# Reading a minibinder's interface with the REVOLUTA START domain

The surface this binder covers combines a hydrophobic helical patch with several loops bearing threonines, prolines, aromatics and a few charges. It belongs to the START domain of REVOLUTA, a homeobox-leucine zipper protein from Arabidopsis thaliana.

Target sequence: DANSPAGLLSIAEETLAEFLSKATGTAVDWVQMPGMKPGPDSVGIFAISQRCNGVAARACGLVSLEPMKIAEILKDRPSWFRDCRSLEVFTMFPAGNGGTIELVYMQTYAPTTLAPARDFWTLRYTTSLDNGSFVVCERSLSGSGAGPNAASASQFVRAEMLSSGYLIRPCDGGGSIIHIVDHLNLEAWSVPDVLRPLYESSKVVAQKMTISALRYIRQLAQESNGEVV

Starting 72-residue minibinder: RRYLRRFLRQLRENYERYPDLYSISFEEAEEMLEEFYDRFPPDDDDEEAFEKFLERLFEDFSEDEYRRRRRR

Here is the predicted structure of the unmutated complex.
Amino acid sequence: DANSPAGLLSIAEETLAEFLSKATGTAVDWVQMPGMKPGPDSVGIFAISQRCNGVAARACGLVSLEPMKIAEILKDRPSWFRDCRSLEVFTMFPAGNGGTIELVYMQTYAPTTLAPARDFWTLRYTTSLDNGSFVVCERSLSGSGAGPNAASASQFVRAEMLSSGYLIRPCDGGGSIIHIVDHLNLEAWSVPDVLRPLYESSKVVAQKMTISALRYIRQLAQESNGEVV
Amino acid sequence: RRYLRRFLRQLRENYERYPDLYSISFEEAEEMLEEFYDRFPPDDDDEEAFEKFLERLFEDFSEDEYRRRRRR
């Protein structure tokens, strides 16, 4: 049963493997985004996927915070993602080795004035790796366990998150290097056919989410190092 | 203008399906689209040109939506 703890753990491990292959491997063909301006002092790479389902965005950067702290901050998406309307954790399961599996419901505001608001029903898996790295990864769940507002009369258009997340590696001398992948499919069968070329809006939303996360965590790191209370 | 009218009919159907999720009414969206079309018309009267028109529109409407929420 996919909704059992064992089934959810299996999905969590698959999500982790898929995310890591995107964050550190060649699972996605990346094109660097010229003209992206992630802000002053950016050391990260911003890239967008080619030739895959949906659109994935990635960024990489240095952050002067401990990996566990970064993971905790980024799990609180309403605090840093302006388009996040609400986020609620419905259930939480221990994954055994100190990791946790969460079932998460998120609502976002419309990405444009012409598009409807979206919601997400996801599995979020937080774990540590043997080398001291932390991972927070996430993907949409579907089927009979599709969470709240799965009914046909929902006020939101269900969106899909493909395996996404944060890989946070400790650096020698302190601080962390973070790898962010946001892989979204916001294509909706209910939108006009002429809007389909614009459903590279997955691109805009993925870029926004990735950039917002990196900018926010770097801002908090600067405030901590500046002894701001 | 025929692609714009087709687009507007399909957009109205989306509004009827999801009446509470859009940040503006269909009538407001229709007016904005017609004004944008008049100011920045497609280069040609074909579907590819209309798709490029929509791409320009998308950038403008993303910023408008964010600004509208901040004013509230």

All structures here are predicted, and every effect is calculated from the modelled interface rather than measured. Each mutant is built on and compared with the parent sequence, meaning the best design so far. Mutations are always in the binder.

## Binder helices 1 and 3

The first mutant, Q10E, puts an acid on helix 1. The starting design has no reliable placement on the target, so Gln10 has no contacts to describe. With Q10E in place, predicted binding stays about level, and the mutation is not kept. The placement remains uncertain.

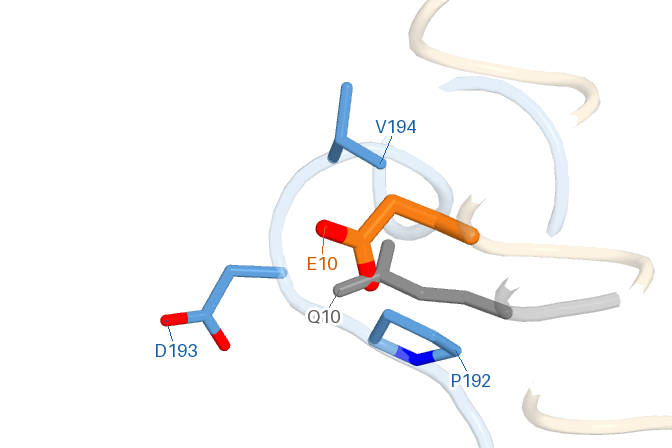
Q10E with target Pro192, Asp193 and Val194, showing the old side chain in gray, the new one in orange and target residues in blue. Throughout, dashed lines are the polar contacts of just the one model drawn; the description keeps to bonds found in a majority of the models.

N14S shortens Asn14, another helix 1 residue with no assignable partner. Carrying N14S, the modelled complex appears slightly less stable than that of the parent sequence. Neither version docks convincingly, so contacts cannot explain the difference.

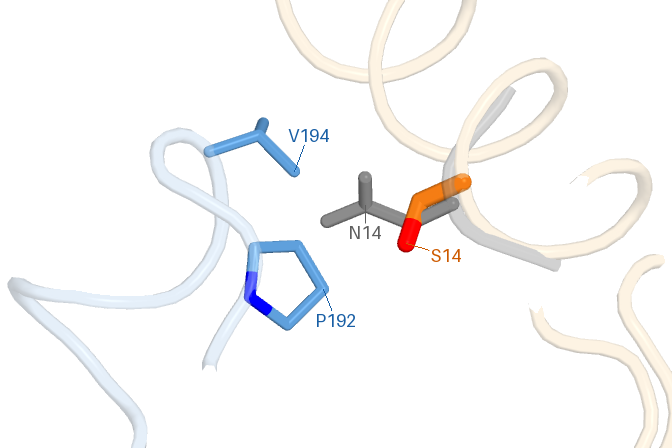
N14S with target Pro192 and Val194, the old binder superimposed on the new pose.

E65A removes an acid from helix 3, again with no known contacts to lose. For predicted binding, E65A is slightly beneficial, and this mutant becomes the parent sequence. The binder now has a defined position, with Ala65 against target Thr112. A small, helix-friendly methyl group may fit beside that loop more easily than a long carboxylate side chain that needs water.

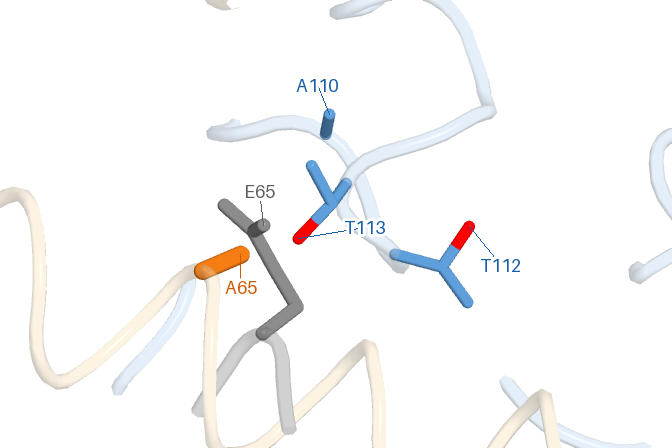
E65A with target Ala110, Thr112 and Thr113.

## The binder loop and the target's helical patch

D20Q, L21K and K52E come together. In the binder loop, Asp20 grazes target Ser154 and Gln155, while Leu21 rests against target Pro116, Gln155 and Val157. Lys52 on helix 3 has no consistent partner. The mutations roughly spare predicted affinity and are not kept. The placement becomes uncertain, and the level result could hide opposing effects.

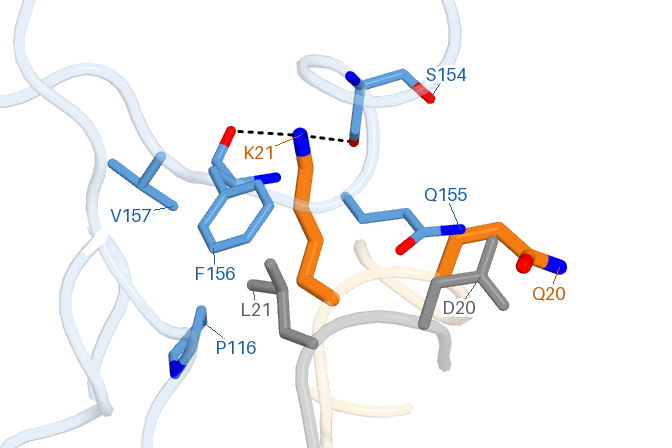
L21K and D20Q with target Pro116 and Ser154 through Val157.

The next mutant combines Q10I, L57W and R69V. Binder Gln10 lies against target Pro192, Val194 and Leu195, and Leu57 on helix 3 meets target Leu198. Further along that helix, Arg69 forms a salt bridge with target Asp83, leans on Tyr109 and hydrogen-bonds to the backbone of Arg82, despite their like charges. With these mutations in place, predicted binding falls. No dependable docking remains. Valine cannot make arginine's polar contacts, though either other change could also contribute.

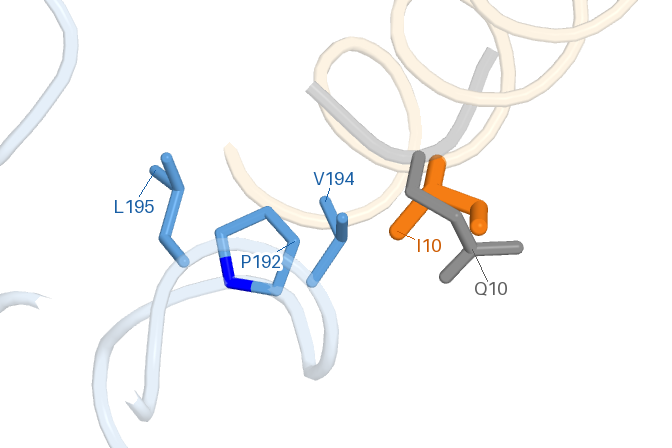
Q10I with target Pro192, Val194 and Leu195.

F58I replaces a helix 3 ring that contacts target Thr112, Ser201 and Val204. Carrying F58I, the modelled complex appears less stable than that of the parent sequence. The binder loses its defined position. Isoleucine branches close to the backbone, which may suit both the helix and this space poorly.

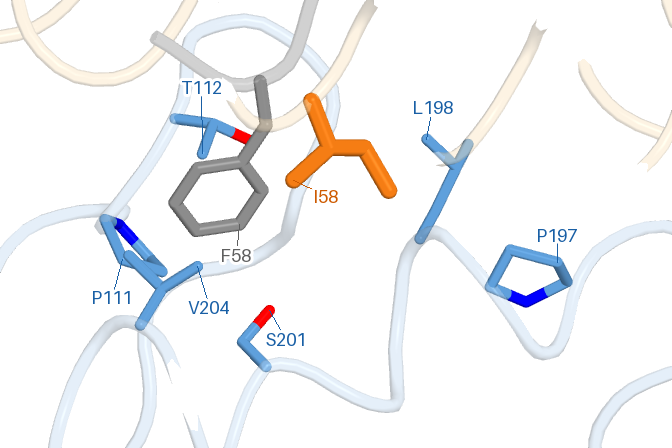
F58I with target Thr112, Leu198, Ser201, Val204 and neighbors.

N14L, S25P and F61A change helix 1, the loop and helix 3, respectively. Asn14 touches target Leu195 and hydrogen-bonds to Tyr199, while Ser25 makes no lasting contact. Phe61 covers target Thr112 and Leu114 and shares a backbone hydrogen bond with Thr113. For predicted binding, the combination is about neutral, so the parent sequence stays.

Binder Leu14 now lies against target Leu195 and Tyr199 without a hydrogen bond. Ala61 still reaches target Thr112 and Leu114, suggesting the ring is dispensable, although the backbone bond is gone. Among other shifts, binder Leu11 gains target Leu198, and binder Glu63 moves its salt bridge from target Arg82 to Lys208. Gains and losses may cancel.

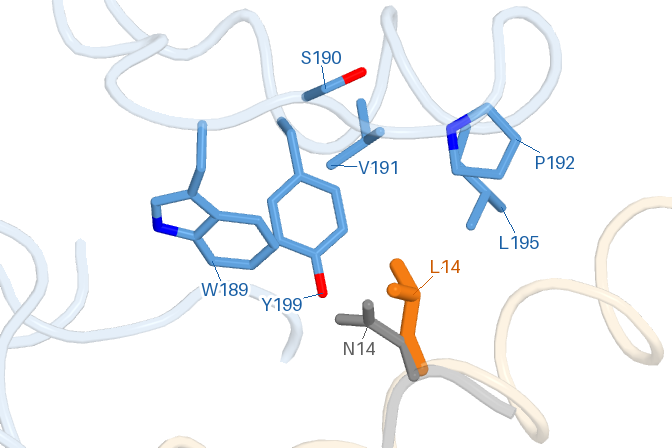
N14L with target Trp189, Leu195, Tyr199 and neighbors.

## The target's charged loop and the binder's helical faces

Y18N, E63D and R69E are tried together. Tyr18 in the binder loop brushes target Trp189 and Ser190, Glu63 pairs with target Arg82, and Arg69 engages target Arg82, Asp83 and Tyr109. These mutations compromise predicted affinity. The docking is unresolved, but an acid at position 69 could repel target Asp83, and the shorter Asp63 might not reach its partner.

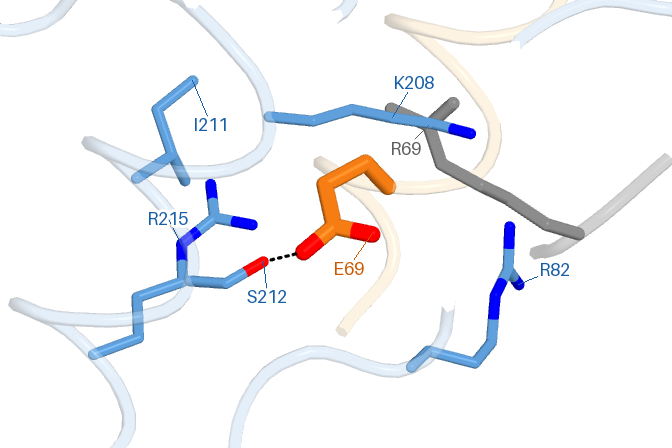
R69E with target Arg82, Lys208, Ile211, Ser212 and Arg215, the old binder superimposed on the new pose.

Y66W enlarges a helix 3 aromatic that rests on target Arg82. With Y66W in place, predicted binding stays about level, and tyrosine is retained. Either ring can in principle lie along an arginine, but this mutant's placement is too uncertain to show that.

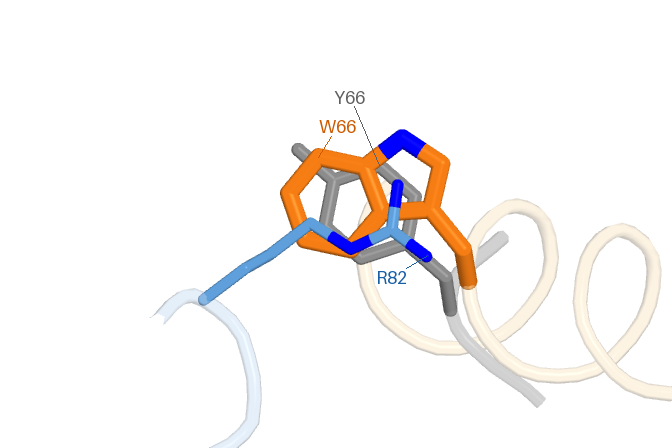
Y66W with target Arg82.

Another mutant carries N14F, D20E and F58E. Asn14 contacts target Leu195 and Tyr199, Asp20 skims target Ser154 and Gln155, and Phe58 spans target Thr112, Ser201 and Val204. With this trio, the modelled complex appears less stable than that of the parent sequence. No clear binding mode emerges. A charge in place of the hydrophobic Phe58 is a plausible cost, though it is not isolated.

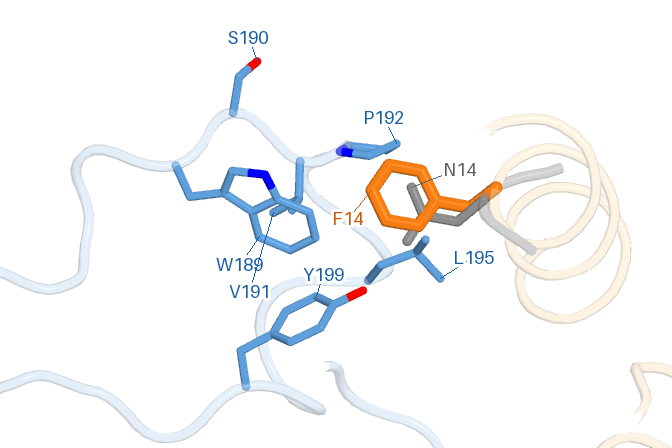
N14F with target Trp189, Pro192, Leu195, Tyr199 and neighbors.

A65S, Y66D and R69W all fall on helix 3. Ala65 touches target Thr112, Tyr66 touches target Arg82, and Arg69 holds the salt bridge to target Asp83. For predicted binding, the set is detrimental. The binder no longer settles in one place, perhaps because it gives up an aromatic contact and an ion pair at once.

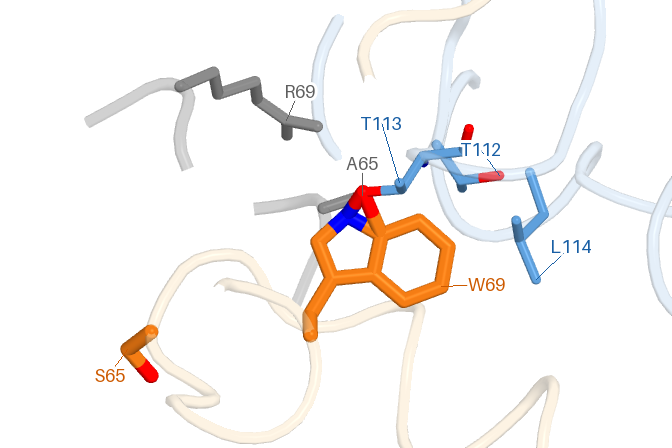
R69W and A65S with target Thr112, Thr113 and Leu114, the old binder superimposed on the new pose.

## Around the target's threonine loop

L21K now comes alone, replacing the leucine that lies against target Pro116, Gln155 and Val157. The mutation compromises predicted affinity. The placement turns unreliable, and the likely reason is that proline and valine offer a charged amine little in return for shedding water. The earlier level result with L21K suggests that D20Q, K52E or both compensate there.

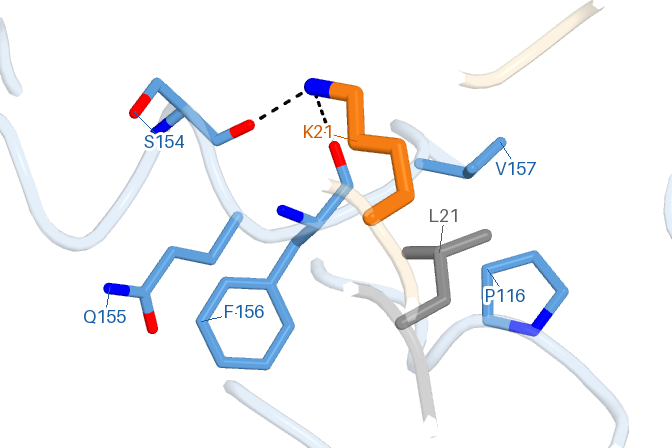
L21K with target Pro116, Gln155, Val157 and neighbors.

Q10W, D64Q and R69Y follow. Gln10 contacts target Pro192, Val194 and Leu195, Asp64 on helix 3 hydrogen-bonds to target Thr113, and Arg69 reaches target Arg82, Asp83 and Tyr109. With all three in place, predicted binding falls. There is no trustworthy docking to inspect, so added bulk at position 10 and lost polar contacts both remain possible causes.

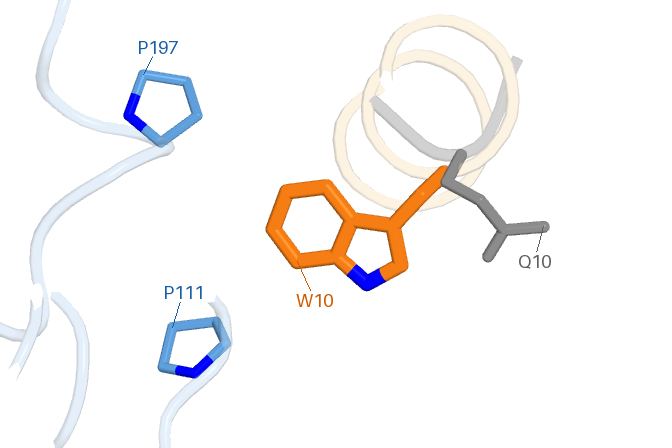
Q10W with target Pro111 and Pro197, the old binder superimposed on the new pose.

N14H, F58L and F61A revisit familiar positions. Asn14 meets target Leu195 and Tyr199, Phe58 meets target Thr112, Ser201 and Val204, and Phe61 lies along target Thr112 through Leu114. Carrying these mutations, the modelled complex appears more stable, and this mutant becomes the parent sequence, with E65A retained.

His14 keeps the hydrogen bond to target Tyr199 while lying against that residue, Trp189 and Leu195. Leu58 contacts target Thr112 and Leu198, and Ala61 keeps target Thr112 and the backbone bond to Thr113. Binder Tyr22 also gains target Ala115 and Pro116, and binder Leu57 gains target Leu114. Histidine may help by offering both a ring and a polar group, and leucine is hydrophobic without isoleucine's early branch. No single mutation can be credited.

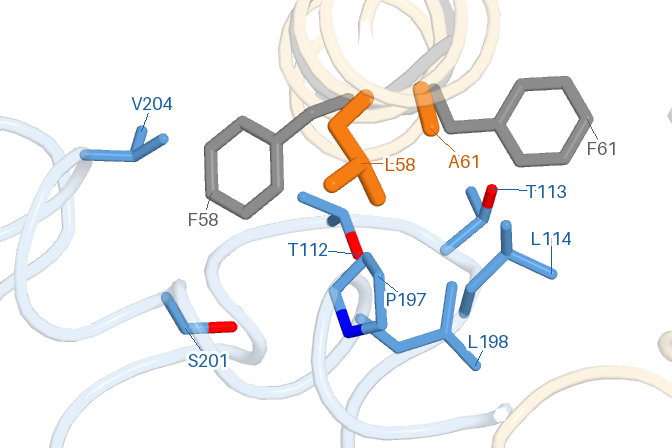
F58L and F61A with target Thr112 through Leu114, Pro197, Leu198, Ser201 and Val204.

Y15F, D20Q and S62A are made on that background. Tyr15 on helix 1 lightly contacts target Thr113 and Leu114, and Asp20 now has no regular partner. Ser62 on helix 3 hydrogen-bonds to target Lys208 and the backbone of Pro111. For predicted binding, the combination is strongly beneficial, and all three join the parent sequence.

Gln20 reaches target Ala153, Phe15 keeps the same light contacts, and Ala62 only grazes target Pro111 and Thr112. Serine's hydrogen bonds disappear, as do a few contacts elsewhere, including binder Leu58 with target Thr112. The contacts therefore do not explain so large a gain. Having fewer polar groups to strip of water, or a steadier helix 3, might contribute.

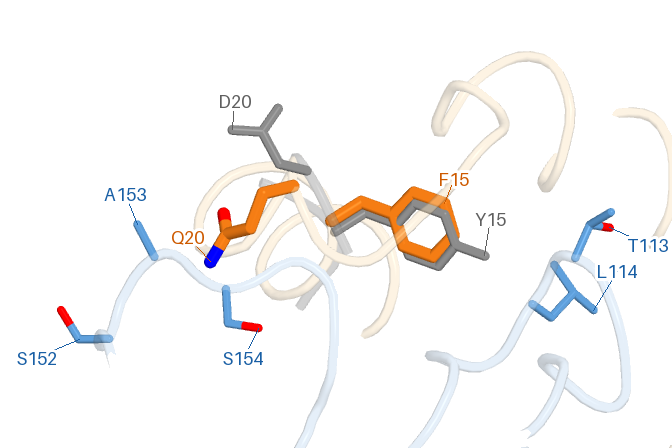
D20Q and Y15F with target Thr113, Leu114 and Ser152 through Ser154.

## Binder helix 2 and its flanking helices

Q10L, A29I and R69I place a mutation in each helix. Gln10 lies on target Val194 and Leu195, Ala29 just reaches target Leu114, and Arg69 still engages target Arg82, Asp83 and Tyr109. The mutations severely compromise predicted affinity. The binding mode becomes undefined. Losing arginine's contacts could matter, but this mutant cannot separate the three effects.

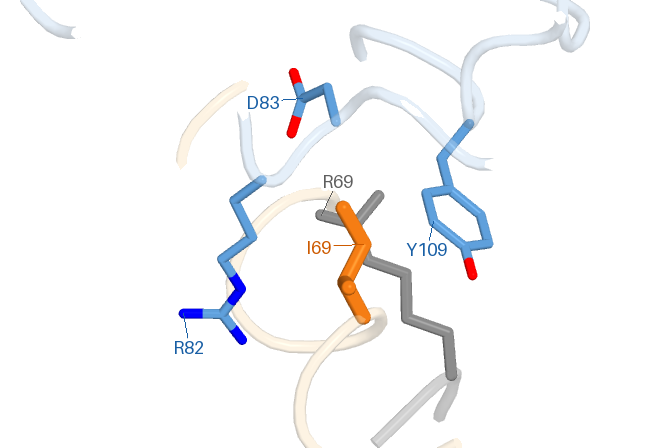
R69I with target Arg82, Asp83 and Tyr109.

F7Y, F15Y and R69Q add two hydroxyls and remove a charge. Phe7 on helix 1 covers target Val194, Leu195 and Leu198, Phe15 skims target Thr113 and Leu114, and Arg69 pairs with target Asp83. With these in place, predicted binding falls sharply. No reliable placement survives. A hydroxyl facing the hydrophobic patch and a missing salt bridge are both reasonable suspects, and the reversion at position 15 may add to them.

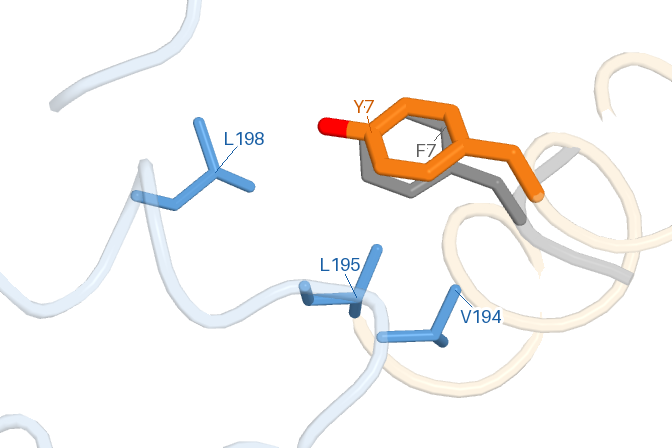
F7Y with target Val194, Leu195 and Leu198.

A29I on its own enlarges the helix 2 alanine at the edge of target Leu114. Carrying A29I, the modelled complex appears far less stable than that of the parent sequence. Ile29 does press against target Leu114, but binder Tyr22 loses that residue, Ile24 loses target Thr113, and Phe7 loses target Val194. New contacts from binder Gln10, His14 and Tyr18 do not make up the difference. The added bulk probably shifts the binder and disturbs its loop, which could also account for much of the loss with Q10L and R69I.

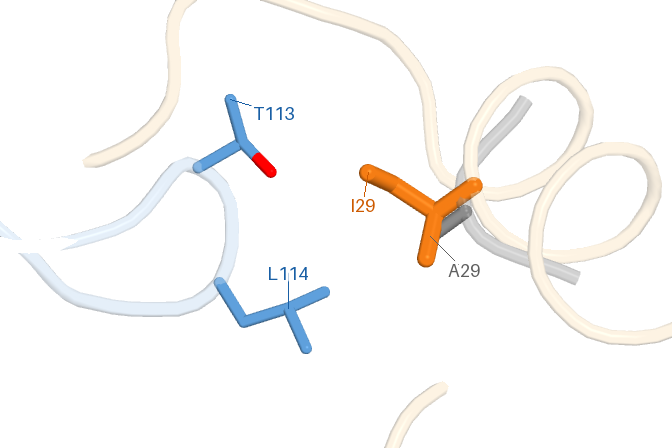
A29I with target Thr113 and Leu114.

## The whole interface

The best design carries N14H, Y15F, D20Q, F58L, F61A, S62A and E65A. It is predicted to bind far better than the start, with a confidently modelled interface.

Final sequence: RRYLRRFLRQLREHFERYPQLYSISFEEAEEMLEEFYDRFPPDDDDEEAFEKFLERLLEDAAEDAYRRRRRR

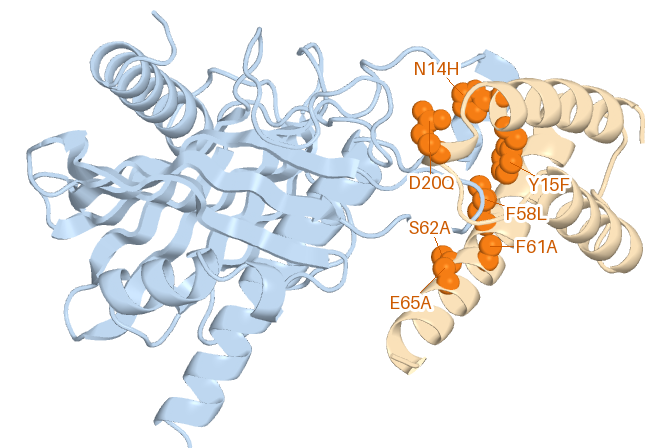
The final complex, with the target in pale blue, the binder in pale orange and side chains that differ from the start as orange spheres.

Over the target's helical patch, from Val194 to Leu198, the predictions favor mostly hydrophobic cover, supplied by binder Phe7, Leu11, Leu54 and Leu58 alongside Gln10. At binder position 14, the favored design has histidine, which both touches target Trp189 and hydrogen-bonds to Tyr199.

Along target Thr112 to Pro116, they favor small residues at binder positions 29 and 65, with alanine also accommodated at 61 and 62. Larger contacts come from binder Leu21, Tyr22, Ile24 and Met32, of which only Leu21 is tested by mutation. Nearby, an uncharged Gln20 meets target Ala153.

At target Arg82, Asp83 and Tyr109, the predictions favor an aromatic at binder position 66 and arginine at 69. Every mutant lacking Arg69 fares worse, although each carries other mutations too. The changes they most clearly argue against are isoleucine at 29 or 58 and a lone lysine substitution at 21.